# A nanobody interface with a bacterial DUF739 domain-containing protein

The nanobody covers a surface of helices and adjoining loops on a bacterial DUF739 domain-containing protein, where polar and hydrophobic side chains lie close together. All structures and binding outcomes described here are computed, and none is measured.

Target sequence: MIDVAKLKGKIAEKGTSQVKLAKILNITPKTFYDKMKKGVFTNIEIEMLVKELDIKNPMEIFFAD

Starting binder sequence: EVQLVESGGGVVQPGGSLRLSCAASGFTLSNYAMYWYRQAAGIERELIAAIMVLGLTVYVDSVKGRFTISRDNSENTMYLQMNSLRAEDTGLYYCARQRKKDVGITLDESRLSWGQGTLVTVSS

Co-folded model of the target and the binder:
């Protein structure tokens, strides 16, 4: 399960936004927001988020219970 | 037919090393997120490591720094190098693949394709 609260924390920590991340993932901001609400991203999207947000422990966020 | 066949398990002393293999057939391994799970007696099967489509590797804290997941695309095989083994690493080790290419990460075991498992015993 994805820990959306921790992911939001990383977004704020890096000083970026869901709109900017949506552009990086090549999706609309609405689609990104919907994925955040559902807690569901593709494997490739997760890899891109880990890289962009410099996430040190991806397991804590993307493989949470 | 999708098949995953684990090998490399055995009996090893604490501090020892083992390398597990997961030979895949019926699909191209590098197109899927691939996982290693383990199951100790009386405990639910737990994810321990993953290698993602673009090569990102992730580990649970209990194995980080000791285990290394990797793959060899030319042999369509995934590996788990296990170093500094401890008694608590004893268990049945499974490789797993997500059932749908490019669908998000899931820990829902019903959505995974499983190998048969290979037994690792760490004892003096």
């Amino acid at each position: 399960m994805i820990d959306v609260a921790k992911l939001k924390g990383k977004i704020a920590e890096k000083g970026t936004s869901q709109v900017k991340l949506a552009k990086i993932l090549n999706i609309t901001p609405k689609t990104f927001y919907d994925k955040m609400k559902k807690g569901v991203f593709t494997n490739i999207e997760i890899e891109m988020l880990v890289k962009e947000l410099d996430i040190k422990n991806p397991m804590e966020i993307f493989f949470a219970d | 037919e999708v098949q995953l066949v684990e090998s490399g398990g055995g009996v090893v002393q604490p501090g020892g090393s083992l390398r597990l293999s997961c030979a895949a057939s019926g699909f191209t391994l590098s197109n899927y997120a691939m996982y290693w799970y383990r199951q100790a007696a009386g405990i639910e099967r737990e994810l321990i490591a993953a290698i993602m489509v673009l090569g990102l590797t992730v580990y649970v804290d209990s194995v980080k720094g000791r285990f290394t997941i990797s793959r060899d695309n030319s042999e369509n095989t995934m590996y788990l190098q296990m170093n500094s083994l401890r008694a608590e690493d004893t268990g049945l080790y499974y490789c797993a693949r997500q059932r749908k290419k490019d669908v998000g990460i899931t820990l829902d075991e019903s959505r995974l394709s499983w190998g048969q498992g290979t037994l690792v015993t760490v004892s003096s």

Numbering is sequential along each chain and follows no antibody scheme. Initially, the binder's CDR2 loop lies across target N43, I44, E47, V50, P58 and M59. CDR3 hydrogen-bonds to target N43, and framework L47 rests against target M59. Each round edits the working design, the best binder so far.

## CDR2 and the neighboring CDR3 loop

Round 1 combines V53I/D102N/G104R. In CDR2, V53 contacts target I44 and bonds through its backbone to target E47, while D102 and G104 in CDR3 only graze the surface around target T42. The combination is predicted to stabilize the complex and is kept. Binder I53 adds contact with target N43, and R104 lies against target V40. Binder N102 hydrogen-bonds to target T42 and the backbone of target N43 and I44, and V103 gains a backbone-to-backbone bond with target N43. An amide can donate hydrogen bonds that aspartate cannot, which may help, although no edit is tested alone.

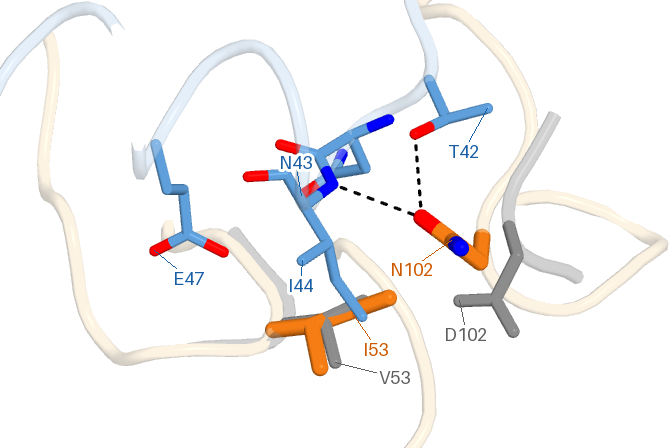
V53I and D102N near target T42, N43, I44 and E47, with old side chains gray, new ones orange and target residues blue. Dashes in these pictures mark polar contacts in a single prediction; the discussion ignores those that don't recur across predictions.

Round 2 tests L54D, at a CDR2 leucine that rests on target I44 and E47. The edit is predicted to destabilize the complex severely, and no reliable pose emerges. Aspartate probably sacrifices hydrophobic contact while placing a negative charge beside the target's glutamate.

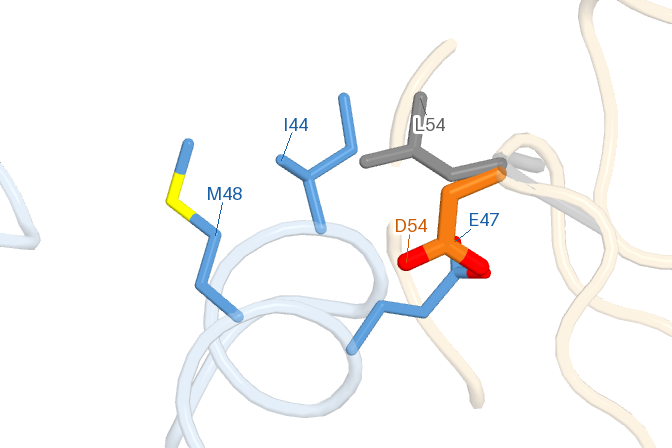
L54D, laid onto the earlier design's pose, with target I44, E47 and M48.

Round 3 makes L56K. This CDR2 leucine lies against target E47 and V50, and its backbone bonds to the glutamate. The edit is expected to reduce affinity sharply, and the binder cannot be placed with confidence. Despite the nearby negative charge, the site seems to need nonpolar packing.

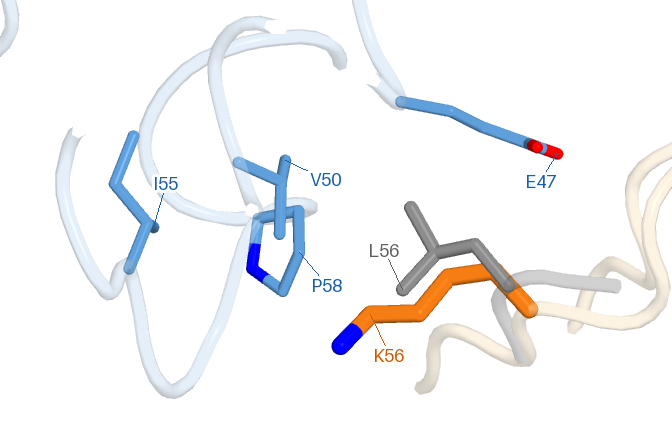
L56K with target E47, V50, I55 and P58.

Round 4 replaces the same leucine with its isomer, L56I. This is computed to be unfavorable, so leucine stays. The backbone bond and the packing against target E47 and V50 persist, leaving no clear explanation in the contacts. Branching closer to the backbone may fit less well.

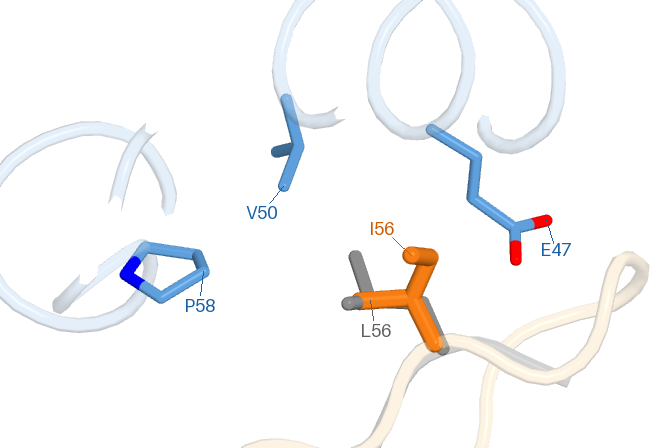
L56I beside target E47, V50 and P58.

## CDR1 and CDR3 around target N43 and F63

Round 5 introduces I105V in CDR3, where isoleucine contacts target I46 and F63. Predicted affinity is essentially unchanged, and the edit is not adopted. Valine retains both partners, touches target N43 and forms a backbone-to-backbone bond with target F41. A slightly smaller hydrophobic residue appears to be tolerated.

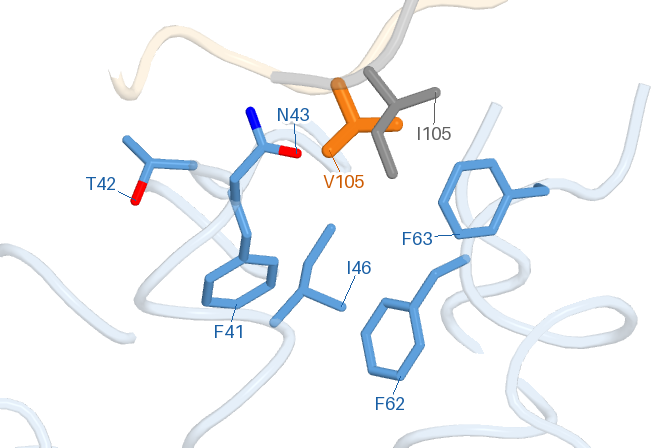
I105V with target F41, N43, I46 and F63.

Round 6 tests A33L in CDR1, where alanine only brushes target N43. The edit is expected to enhance affinity and joins the working design. Leucine reaches target F63, as does binder A50. The longer side chain probably helps enclose the aromatic ring.

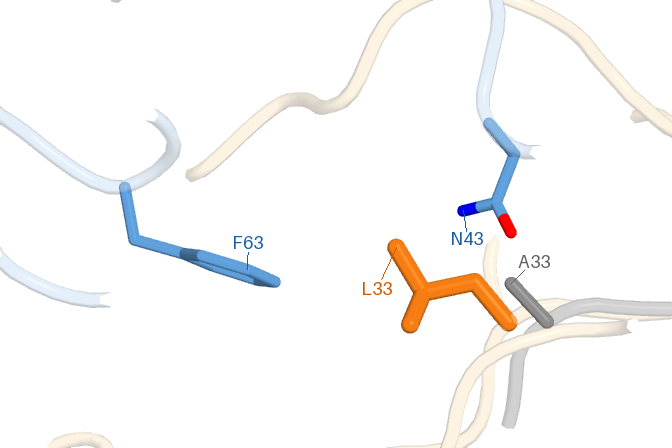
A33L near target N43 and F63.

Round 7 makes R99N, at a CDR3 residue with no persistent target contact. The edit is computed to be favorable and is carried forward. Asparagine makes no lasting contact either, so the contacts do not explain the gain. An effect on loop shape or charge is possible.

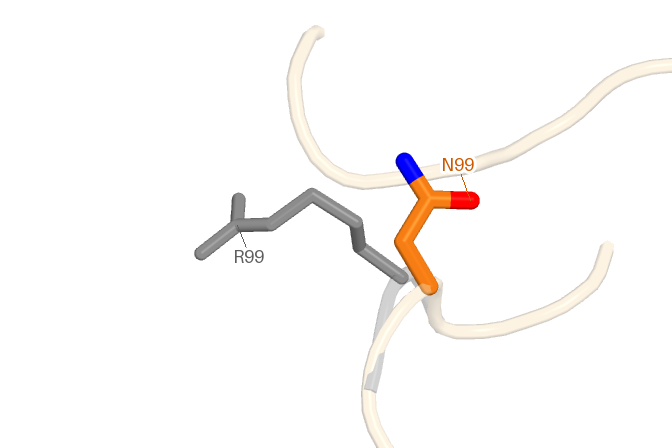
R99N, with no target residue close enough to be drawn.

Round 8 introduces N102H, replacing the asparagine bonded to target T42 and the backbone of target N43 and I44. It is predicted to destabilize the complex greatly. Histidine merely grazes target T42, and binder Q98 and V103 each lose a bond to target N43. The ring probably cannot reproduce the bonding geometry of the compact amide.

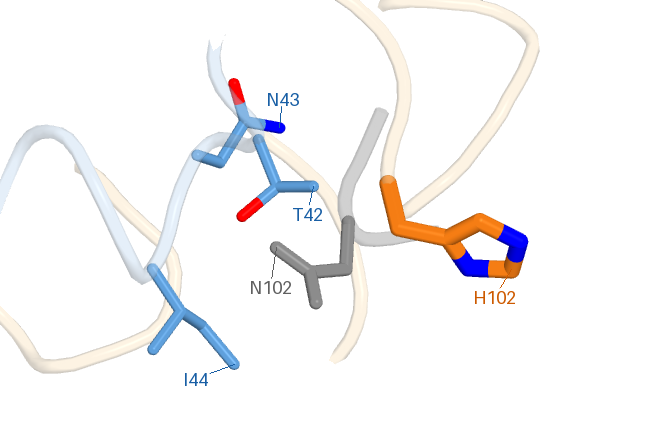
N102H with target T42, N43 and I44.

Round 9 tests I105L, at an isoleucine that now contacts target I46, F62 and F63. The edit is computed to be highly unfavorable. Leucine keeps those partners, but binder L33, A50 and M52 all lose target F63. Its different branching may disturb how the neighboring side chains meet the ring.

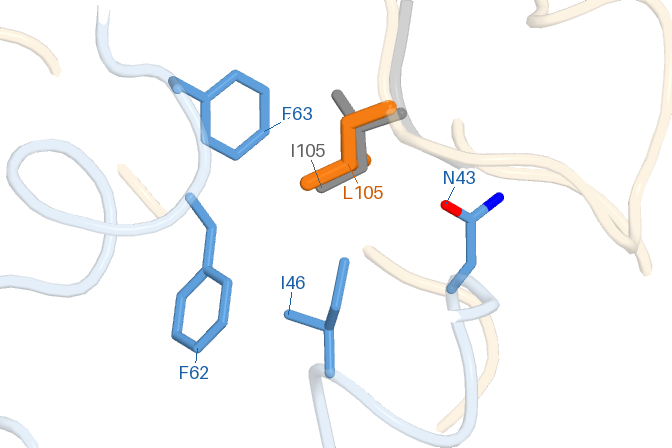
I105L with target N43, I46, F62 and F63.

## CDR2 and the hydrophobic patch

Round 10 combines M52R/G55Y/V58F in CDR2. Binder M52 contacts target N43, I46, E47 and F63, the G55 backbone bonds to target E47, and V58 covers target P58, M59 and F63. The set is expected to reduce affinity greatly and yields no dependable pose. Added bulk or a buried charge could be responsible, but the effects cannot be separated.

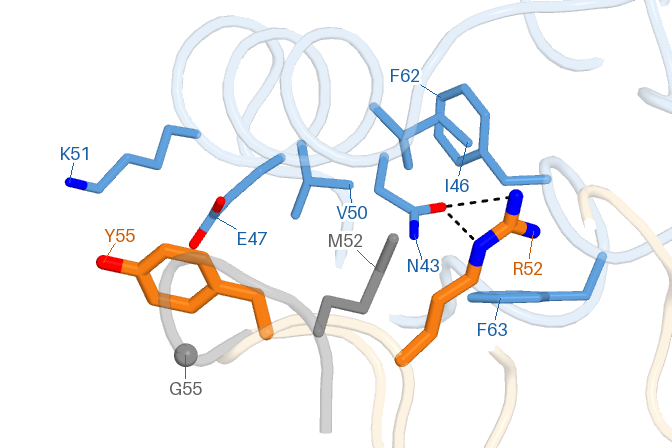
M52R and G55Y near target N43, I46, E47 and F63.

Round 11 makes A50V/Y59V/R104F. Binder A50 touches target F63, Y59 skims target N57 and M59, and R104 rests on target V40. Together the edits are predicted to destabilize the complex markedly. The binder's V50 retains target F63, but V59 has no stable contact and F104 only glancing ones. Although binder V60 gains target M59, L33 loses target F63 and M52 loses target N43 and I46. The central packing seems to shift, with no single edit identifiable as the cause.

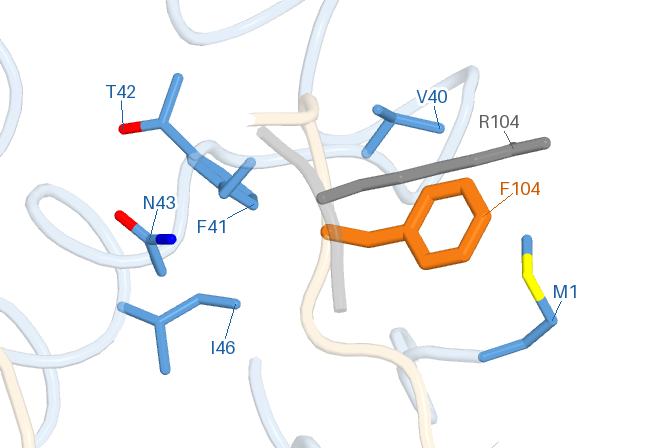
R104F near target M1, V40, F41 and I46.

Round 12 tests L56F, enlarging the residue that lies on target E47 and V50. It is computed to be strongly unfavorable. Phenylalanine also reaches target P58, but binder L33 and M52 lose target F63, and M52 loses target N43. The ring may gain its extra contact by displacing the binder.

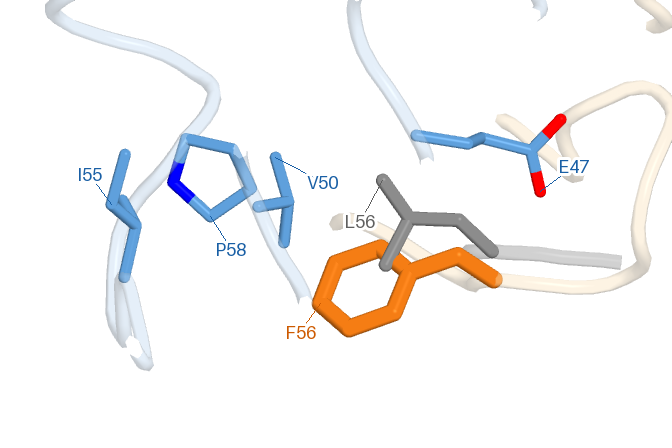
L56F with target E47, V50, I55 and P58.

Round 13 introduces I105P, at the CDR3 contact with target I46, F62 and F63. The edit is predicted to stabilize the complex and is retained. Proline keeps target I46 and F63, the binder's I53 backbone gains a bond to target N43, and binder L107 reaches target D65. Binder L33, Q98 and V103 each give up an interaction with target N43. Proline plausibly stiffens the loop in a useful shape while preserving nonpolar contact.

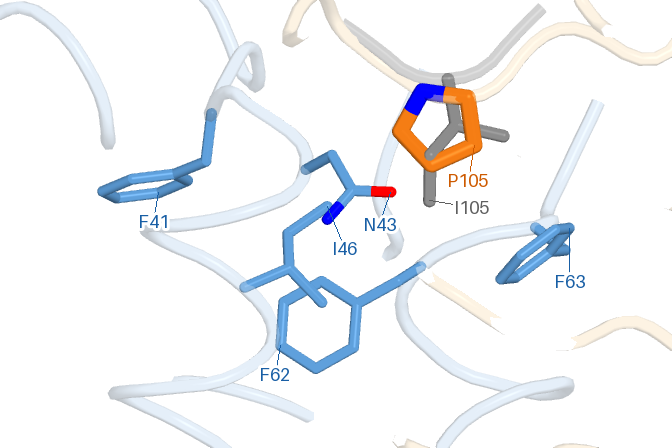
I105P with target F41, N43, I46, F62 and F63.

Round 14 makes L33E, at the CDR1 leucine against target F63. It is expected to reduce affinity substantially, and the binder's placement becomes uncertain. A carboxylate is probably costly to bury beside this ring, consistent with the earlier gain from leucine.

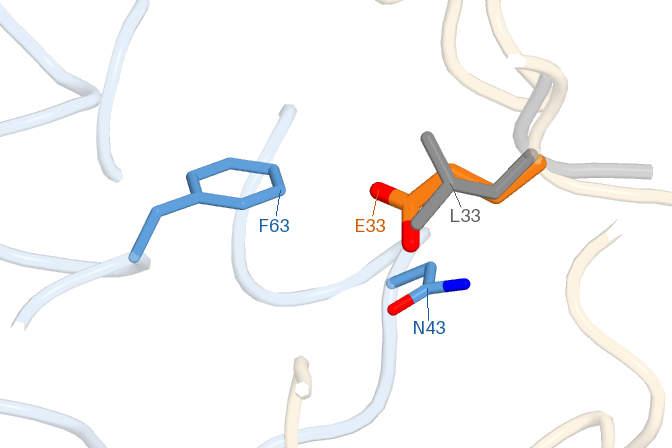
L33E beside target N43 and F63.

Round 15 tests P105G, removing the ring that touches target I46 and F63. The edit is computed to be very unfavorable. Glycine only skims target M1, F62 and A64. Some contacts form elsewhere, but binder A50 loses target F63 and N102 loses its bond to target T42. Both lost packing and greater flexibility may contribute.

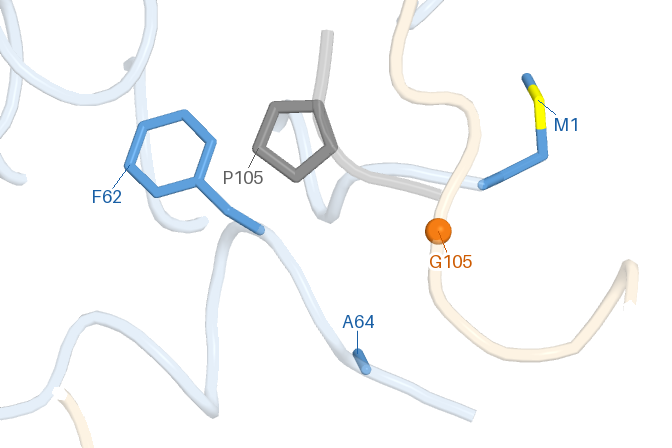
P105G, with the old binder laid onto the new pose, near target M1, F62 and A64.

## The loops along target T42 to E47

Round 16 introduces G55M, at the glycine whose backbone bonds to target E47. It is predicted to destabilize the complex. Methionine keeps that bond but adds no contact, while binder I53 loses target I44 and L107 loses target F63. A side chain here may distort the CDR2 turn.

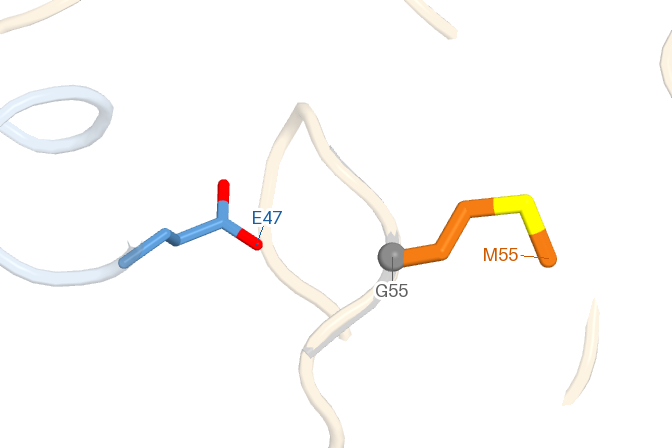
G55M beside target E47.

Round 17 combines L54K/L56T/R104N. Between them, the leucines cover target I44, E47 and V50, and the arginine contacts target V40. The set is expected to reduce affinity considerably. Binder T56 adds a hydrogen bond to target E47, and N104 bonds to the backbone of target G39 and F41. However, binder K54 misses target I44, T56 misses target V50, and M52 loses target N43 and F63. For this combination, new polar bonds apparently fail to offset lost packing.

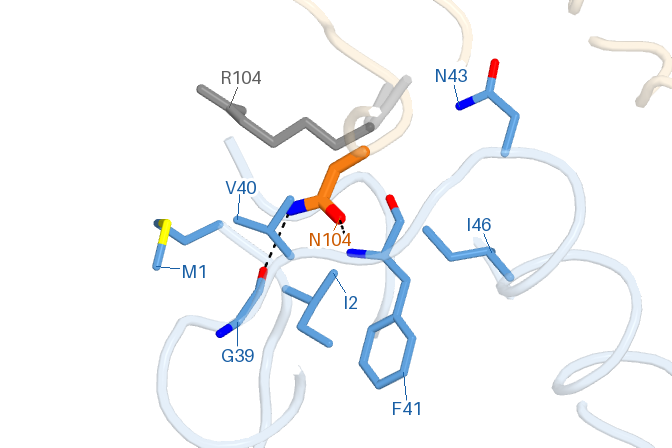
R104N with target I2, G39, V40, F41 and I46.

Round 18 makes I53Q/Y59I/R104Y. Binder I53 lies on target N43 and I44, Y59 brushes target N57 and M59, and R104 touches target V40. The combination is computed to be strongly unfavorable. Binder Q53 and Y104 keep their packing partners, and I59 remains peripheral. Position 53 loses its backbone bond to target N43, and binder N102 loses bonds to target T42 and N43. Disruption of this network may explain the result, though the responsible edit is unresolved.

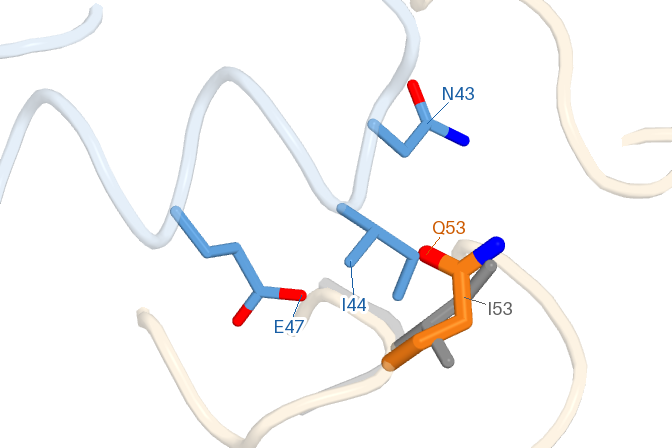
I53Q with target N43, I44 and E47.

Round 19 tests V103S, at a CDR3 residue whose backbone bonds to that of target N43. The edit is computed to be about neutral, and valine is kept. Serine preserves the bond, suggesting that the backbone matters most here. Elsewhere, binder K64 gains a bond to target N57, while I53 loses target I44 and L107 loses target F63.

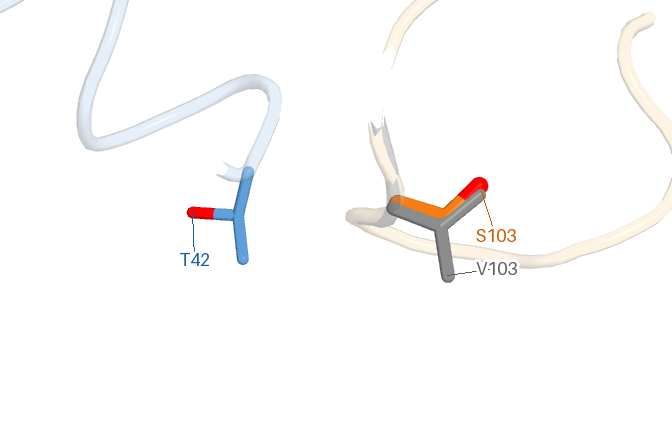
V103S near target T42.

## The whole interface

The best design overall carries A33L/V53I/R99N/D102N/G104R/I105P and is predicted to form a far more stable complex than the starting binder, with a confidently modelled interface.

Final binder sequence: EVQLVESGGGVVQPGGSLRLSCAASGFTLSNYLMYWYRQAAGIERELIAAIMILGLTVYVDSVKGRFTISRDNSENTMYLQMNSLRAEDTGLYYCARQNKKNVRPTLDESRLSWGQGTLVTVSS

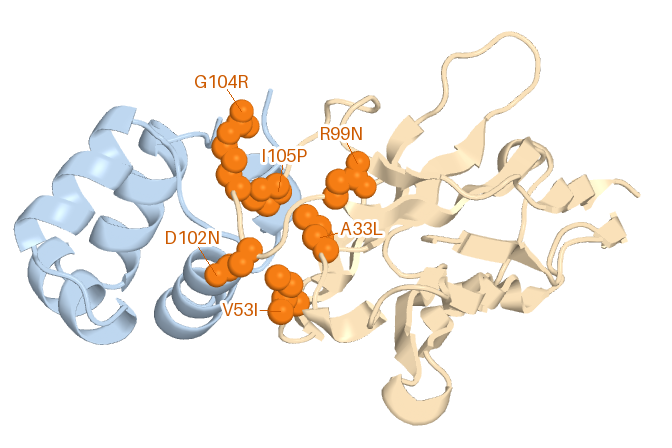
The final complex, with the target pale blue, the binder pale orange and side chains that differ from the start as orange spheres.

The predictions favor a hydrophobic enclosure for target F63, built from binder L33, A50, M52, V58, P105 and L107, with binder L47 and V58 covering target M59. Binder position 105 favors a compact nonpolar residue: proline does best, isoleucine and valine are comparable, and leucine and glycine fare poorly.

Target E47 is held by the backbone of binder residues 53 to 56. Here the favored residues are isoleucine at 53, leucine at 54 and 56, and glycine at 55. In CDR3, asparagine at 102 supplies hydrogen bonds along target T42 to I44, position 103 accepts valine or serine, and R104 rests on target V40, though its own contribution is untested.

The predictions argue against acidic residues at binder positions 33 and 54, lysine or altered shape at 56, and histidine at 102. They also disfavor contacts gained at the expense of the packing around target F63.